User: How can a nanobody grip a surface that mixes greasy side chains with charged ones, when burying the first pays and burying the second unpaired costs? The target is a bacterial Arm DNA-binding domain-containing protein.

Target: MRSTFKVLFYLKRNKKKTQSAVPVMGRITVNGTISQFSAKLTGPERLWEVRGGRAKGRSLEADRINRHLDDIRSQLDRHYRDIRDRES

Starting nanobody: EVQLVESGGGLVQAGGSLRLSCAASGFTVSSYIMYWYRQAPGKEREWVAAINTDGNTNYADSVKGRFTISRDNSKNTVYLQMNSLKPEDTAVYYCNVLILNSRGILKDYWGQGTQVTVSS

Predicted structure:
Amino acid sequence: MRSTFKVLFYLKRNKKKTQSAVPVMGRITVNGTISQFSAKLTGPERLWEVRGGRAKGRSLEADRINRHLDDIRSQLDRHYRDIRDRES
Amino acid sequence: EVQLVESGGGLVQAGGSLRLSCAASGFTVSSYIMYWYRQAPGKEREWVAAINTDGNTNYADSVKGRFTISRDNSKNTVYLQMNSLKPEDTAVYYCNVLILNSRGILKDYWGQGTQVTVSS
């Protein structure tokens, strides 16, 4: 059976212009099911790389953001693999 | 069923300390990133601290050096040690977990919260 697992992150843009603290959201796809969730952090819009779904640059702020996103991705990947293996 | 129950809140004077507990059931806390959030009246809920599955911790700038997140896997419980408390730490504190279920649906779970009030 084909298994699909994808996670991406994006900014929750609002009506206002540029913000220094924009919520980061995630979207997960598991075997055709799509869910959205809060990554539970904020970041400045100017640091965001849309194509990669991560903070750009080498600043401490960008590193902190990207480490947090990577931790979430790693956790979800681990749990997806566990679910897949249990359903074999 | 996933359940989070916070406790340990109360009234404390500025400069004091308080330890919050989050008792979890329905999942193993060491397998998930566990979070503490807080919400002051009239304000948005804000992130405070996180503990990763490998034990690494992260903190909001406003609490660094004063708050410590930890866990006791034998009790399936997460803690927030709060030292050097300030009036601006007054809030309802929530623990939180994000869980992917077997149907591939990702859900946010929150406890009911515990009130922390810091008097001047």
């Amino acid at each position: 059976m084909r298994s699909t697992f994808k996670v991406l992150f994006y900014l929750k843009r609002n009506k206002k212009k540029t913000q220094s603290a924009v919520p980061v959201m995630g979207r997960i796809t598991v075997n055709g099911t799509i869910s959205q969730f809060s990554a539970k952090l904020t970041g400045p819009e100017r640091l965001w790389e849309v194509r990669g779904g991560r903070a750009k640059g080498r600043s401490l702020e960008a590193d902190r953001i990207n480490r947090h996103l990577d931790d979430i991705r790693s956790q979800l990947d681990r749990h997806y693999r566990d679910i897949r293996d249990r359903e074999s | 069923e996933v359940q989070l129950v916070e406790s340990g809140g109360g009234l404390v004077q500025a400069g004091g300390s308080l330890r919050l507990s989050c008792a979890a059931s329905g999942f193993t806390v060491s397998s998930y990133i566990m979070y503490w959030y807080r919400q002051a009246p009239g304000k948005e809920r804000e992130w405070v601290a996180a503990i990763n599955t490998d034990g690494n911790t992260n903190y909001a700038d406003s609490v660094k050096g004063r708050f410590t997140i930890s866990r006791d896997n034998s009790k399936n419980t997460v803690y927030l040690q709060m030292n050097s408390l300030k009036p601006e730490d007054t809030a309802v504190y929530y623990c939180n977990v994000l869980i992917l279920n077997s149907r591939g649906i990702l859900k946010d779970y929150w406890g009911q919260g515990t009130q922390v009030t810091v008097s001047s």

Advisor: It has to match both shape and charge across the target's helices and strands. All structures here, and every verdict on whether a mutation helps, harms or preserves binding, come from computation rather than measurement. Numbering is sequential along each chain, not an antibody scheme.

User: What does I33H do? Ile33 in CDR1 rests against the target's Asp71, Ile72 and Gln75.

Advisor: Predicted binding is essentially unchanged. His33 keeps the packing and backbone hydrogen bond with Gln75, which may suffice, though it loses the other contacts. The starting design remains the current lead.

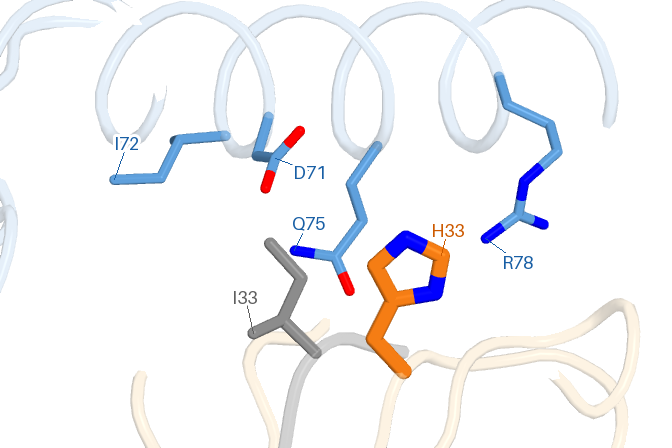
I33H near Asp71, Ile72 and Gln75, with the old side chain gray, the new one orange and target residues blue. Here and below, any dashes link polar atoms that lie close in one sampled model; the text follows the consensus of the predictions, so the two can differ.

User: And I105T? Ile105 in CDR3 only grazes the target's Thr33 and Ser35.

Advisor: The modelled interaction holds steady, so the lead stays. Threonine is just as peripheral.

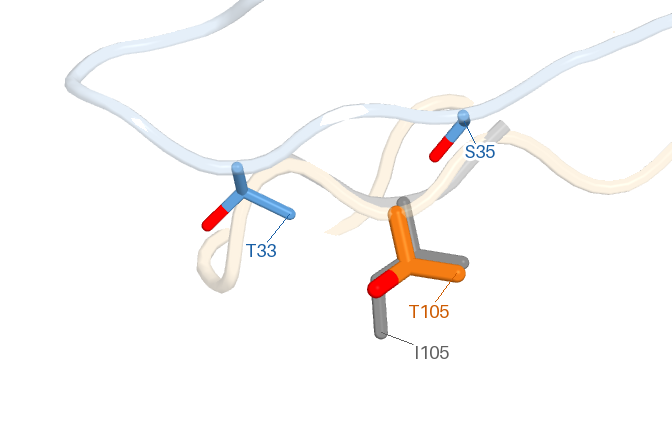
I105T beside the target's Thr33 and Ser35.

User: What about L100G? Leu100 in CDR3 nestles among the target's Ile28, Val30, His79, Tyr80 and Ile83.

Advisor: This mutant is less likely to bind, by the model, and has no reliable placement. Glycine probably leaves that largely hydrophobic patch unfilled and loosens the loop.

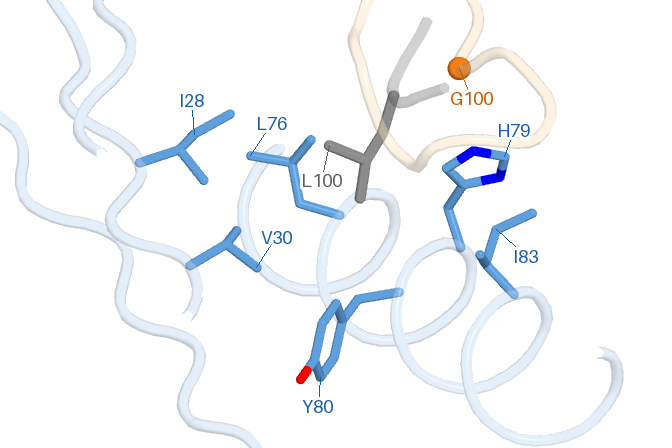
L100G among the target's Ile28, Val30, His79, Tyr80 and Ile83.

User: S31Q+L100T+D108N? Besides Leu100, this changes Ser31, backbone-bonded to the target's His79, and Asp108, salt-bridged to its Lys40.

Advisor: It is predicted to weaken binding greatly, leaving the pose uncertain. Threonine offers less greasy surface and asparagine no charge, but their effects cannot be separated.

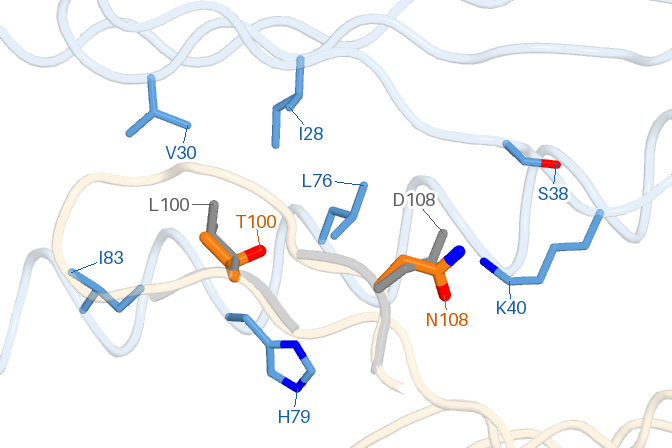
L100T and D108N laid onto the earlier pose, near the target's Ile28, Val30 and Lys40.

User: Y35W+G104A+L106D? Tyr35 in CDR1 leans on the target's Lys40. In CDR3, Gly104 skims the surface, while Leu106 meets the target's Ile28, Phe37 and Leu76.

Advisor: The modelled interaction gets much weaker, with no dependable geometry. Burying aspartate among hydrophobic residues is a plausible cause, though the other mutations may contribute.

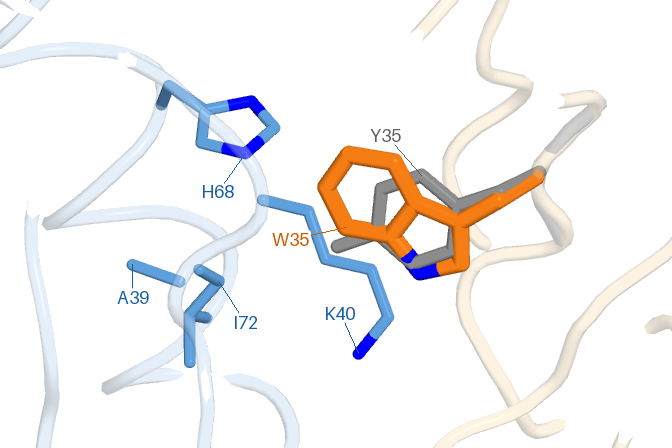
Y35W laid onto the earlier pose, near the target's Lys40, His68 and Ile72.

User: Y32A+I105W? Tyr32 in CDR1 lies against the target's His79, and Ile105 is at the rim.

Advisor: The pair is predicted to destabilize the complex, and no clear pose emerges. Losing the aromatic contact could be responsible, as could tryptophan's bulk.

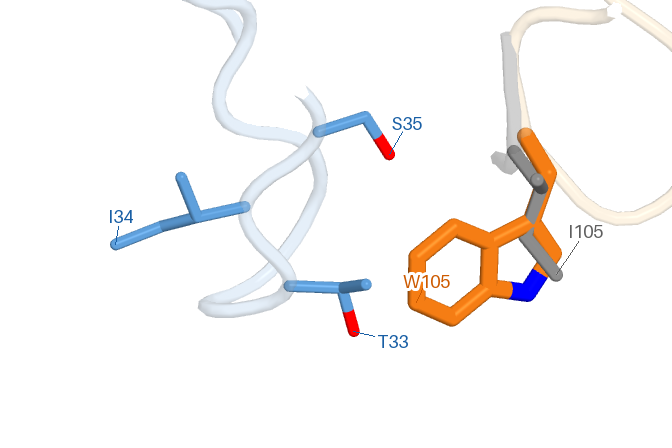
I105W beside the target's Thr33, Ile34 and Ser35.

User: N52H+L100G+L106Y? Asn52 in CDR2 hydrogen-bonds to the target's Asp71, and both leucines cover hydrophobic residues.

Advisor: This mutant is far less likely to bind, by the model, and cannot be placed with confidence. The drop exceeds that of L100G alone, suggesting that at least one other mutation adds harm.

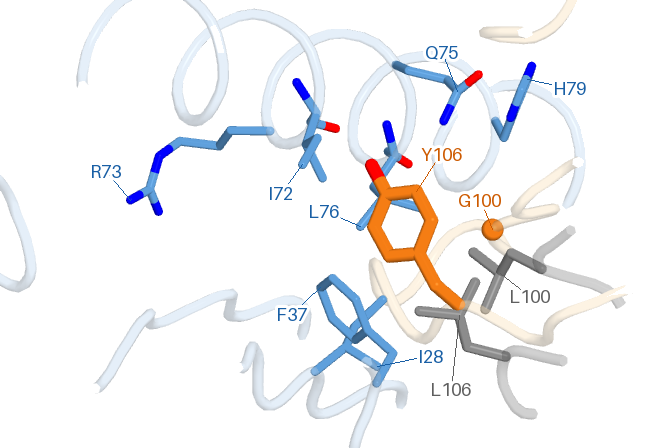
L106Y and L100G laid onto the earlier pose, near the target's Ile28, Phe37 and Leu76.

User: Y32D+L100Y? Both original residues touch the target's His79.

Advisor: Predicted binding weakens sharply, and the arrangement is unresolved. Tyrosine may fit poorly where leucine sat, while aspartate gives up a packing ring.

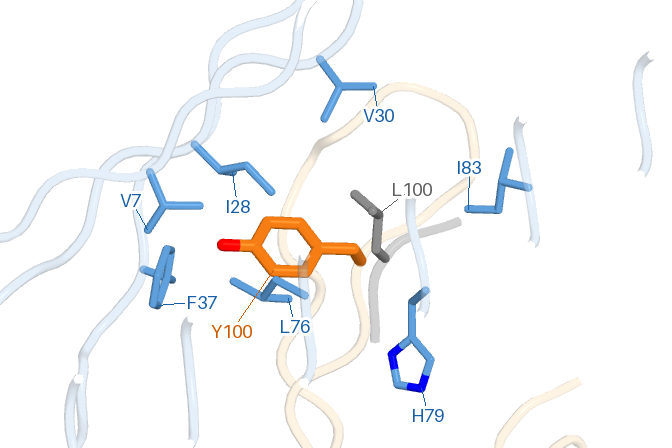
L100Y laid onto the earlier pose, near the target's Ile28, Val30, His79 and Ile83.

User: L100Q+L106W? These leucines share the target's Ile28.

Advisor: The modelled interaction gets weaker, without a trustworthy pose. Glutamine is perhaps too polar, or tryptophan too large. The starting design is still the current lead.

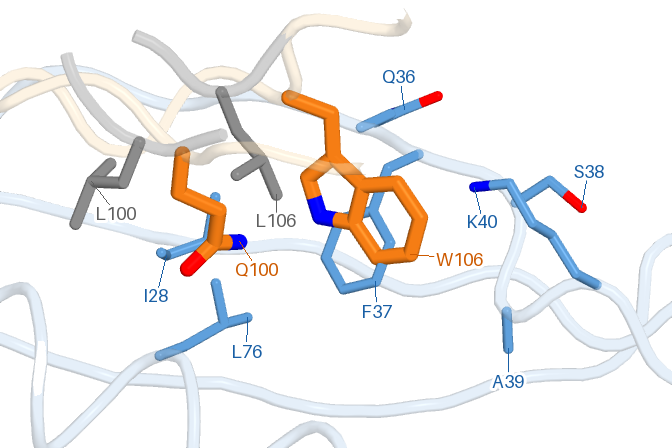
L106W and L100Q laid onto the earlier pose, near the target's Ile28, Phe37 and Leu76.

User: D54G? Asp54 in CDR2 makes no lasting contact with the target.

Advisor: It is predicted to strengthen binding and becomes the current lead. Gly54 makes no steady contact either, although the nanobody's Asn96 gains a hydrogen bond to the target's Lys40. The contacts do not explain how; glycine may ease the CDR2 turn.

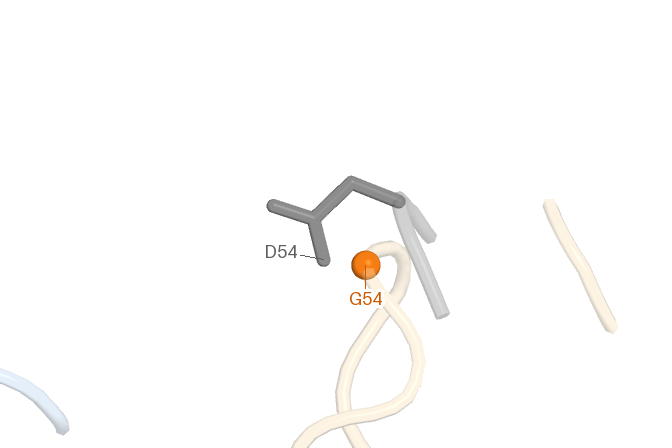
D54G, with no target residue close enough to be drawn.

User: S31N+I33A+S102V? Ser31 backbone-bonds to the target's Arg78 and His79, Ile33 covers its Asp71 and Ile72, and Ser102 in CDR3 brushes its Ile83 and Glu87.

Advisor: This is predicted to destabilize the complex severely, and the docking is unclear. Alanine may be too small at position 33, where histidine is tolerated, but no mutant isolates it.

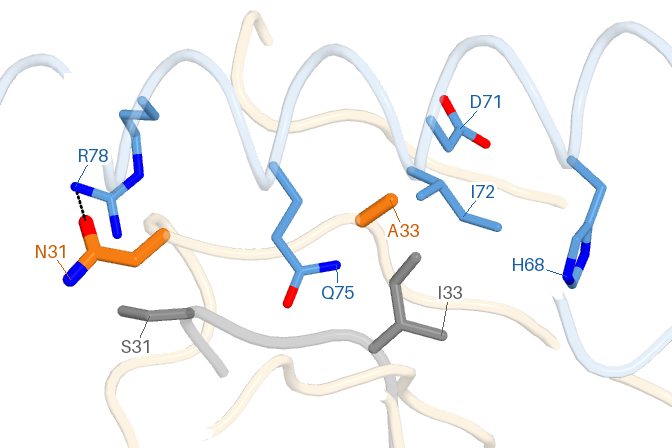
S31N and I33A near the target's Asp71, Ile72, Gln75 and Arg78.

User: N56R+N58D? In CDR2, Asn56 has no steady partner and Asn58 hardly reaches the target's Arg64.

Advisor: The modelled interaction gets much stronger, making this the current lead. Arg56 forms a salt bridge with the target's Asp71, and Asp58 with its Arg64. The nanobody's Trp47 and Tyr59 also engage Arg64. Complementary charges along this helix probably outweigh the repulsion where Arg56 lies against the target's Arg67.

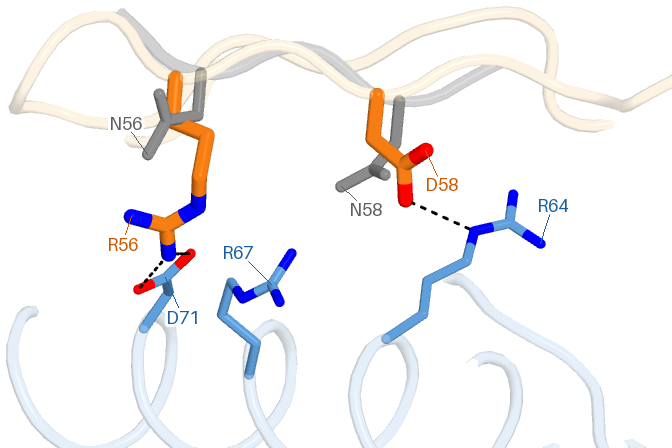
N56R and N58D facing the target's Arg64, Arg67 and Asp71.

User: R103K? Arg103 in CDR3 scarcely meets the target's Thr33.

Advisor: Predicted binding stays level, and the lead is retained. Lysine keeps both the charge and the glancing contact.

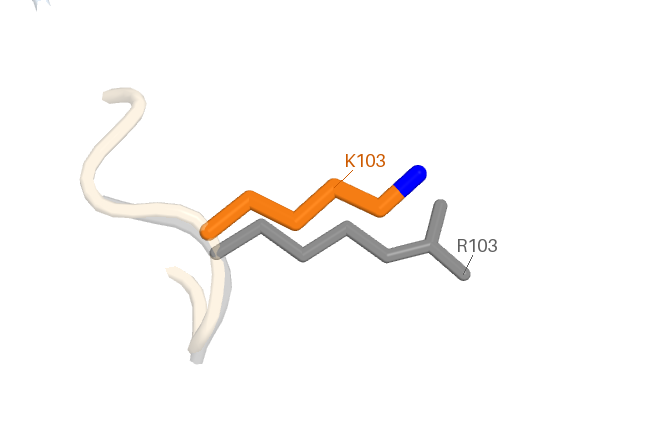
R103K, with no target residue close enough to be drawn.

User: Y59R+G104H+L106V? Tyr59 in CDR2 backbone-bonds to the target's Arg64, Gly104 skims its Val30, and Leu106 contacts its Ile28, Phe37 and Leu76.

Advisor: This mutant is more likely to bind, by the model, and takes over as the current lead. Arg59 keeps the backbone bond, and His104 settles against the target's Val30 and Tyr80. Val106 retains Ile28 and Phe37 and backbone-bonds to Ser35, but releases Leu76. The nanobody's Trp47 loses Arg64, and its Leu100 loses Ile28. The histidine's added packing may outweigh these losses, though credit belongs to the set.

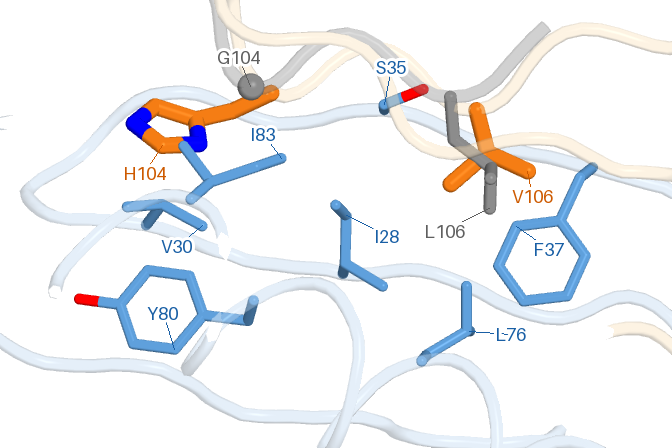
L106V and G104H near the target's Ile28, Val30, Phe37 and Tyr80.

User: D58N+L98K+H104K? Asp58 pairs with the target's Arg64, Leu98 in CDR3 touches its Phe37 and Lys40, and His104 its Val30 and Tyr80.

Advisor: It is predicted to weaken binding drastically, with no settled pose. Removing a salt bridge and putting lysines at packing positions, one beside Lys40, could each hurt.

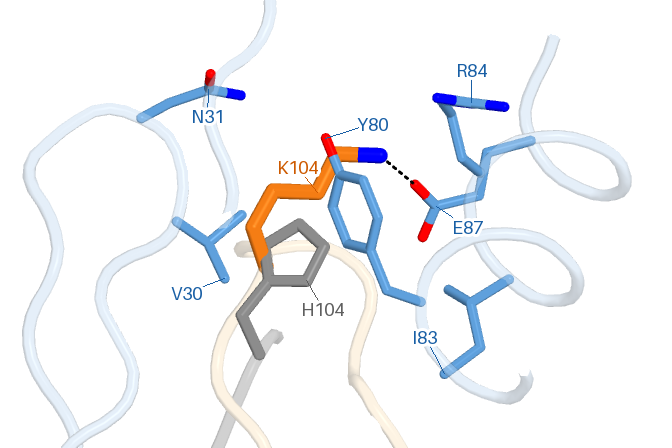
H104K near the target's Val30, Tyr80 and Ile83.

User: S31E+N52Y+K107P? Ser31 backbone-bonds to the target's His79, Asn52 hydrogen-bonds to its Asp71, and Lys107 in CDR3 has no steady partner.

Advisor: The modelled interaction is about the same, so the lead stands. Glu31 adds a backbone bond to the target's Arg78, and Tyr52 shifts its hydrogen bond to His68, while Pro107 stays unengaged. The nanobody's Tyr35 loses its bond to His68, and several CDR3 contacts rearrange. Gains and losses seem to cancel.

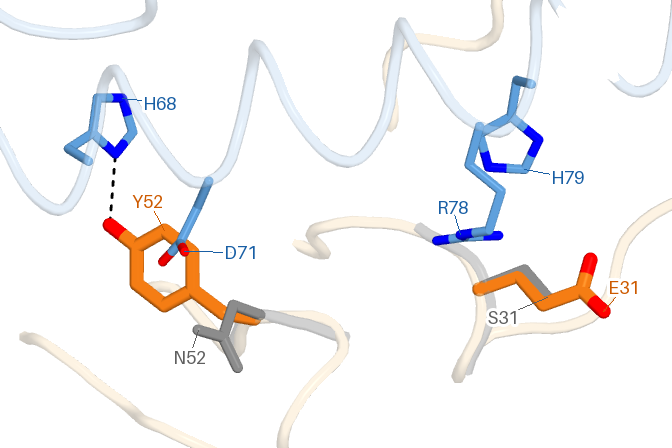
S31E and N52Y near the target's His68, Asp71, Arg78 and His79.

User: Which design comes out best, and what does this target want?

Advisor: The best carries D54G+N56R+N58D+Y59R+G104H+L106V. It has a confidently modelled interface and is predicted to bind far more strongly than the start.

Final nanobody: EVQLVESGGGLVQAGGSLRLSCAASGFTVSSYIMYWYRQAPGKEREWVAAINTGGRTDRADSVKGRFTISRDNSKNTVYLQMNSLKPEDTAVYYCNVLILNSRHIVKDYWGQGTQVTVSS

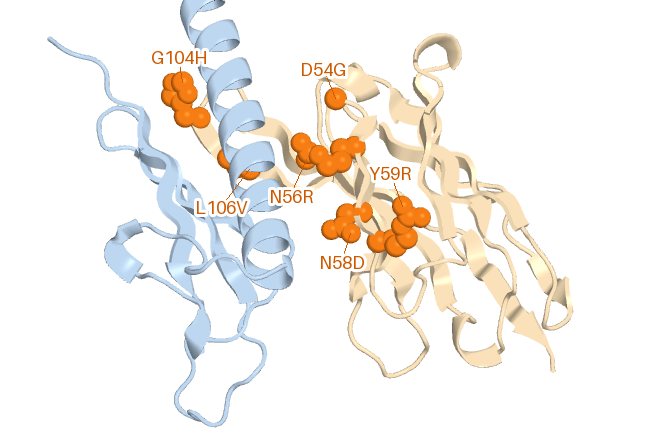
The final complex, with the target pale blue, the nanobody pale orange and mutated side chains as orange spheres.

The predictions favor a hydrophobic CDR3 core: leucine at 100 against the target's His79, Tyr80 and Ile83, leucine at 98 on Phe37, and leucine or valine at 106 on Ile28 and Phe37. Histidine at 104 extends that packing. In CDR1, they favor keeping Tyr32 on the target's His79 and a sizeable residue at 33 beside Gln75.

Around this core they favor matched charges: the nanobody's Arg56 for the target's Asp71, Asp58 for Arg64, and Asp108 for Lys40, plus glycine at 54. Positions 103 and 105 tolerate modest swaps. The clearest thing to avoid is stripping the side chain from position 100. Charged or very bulky residues in the core, and neutralized aspartates at 58 or 108, also look unfavorable, though that evidence comes only from combined mutations.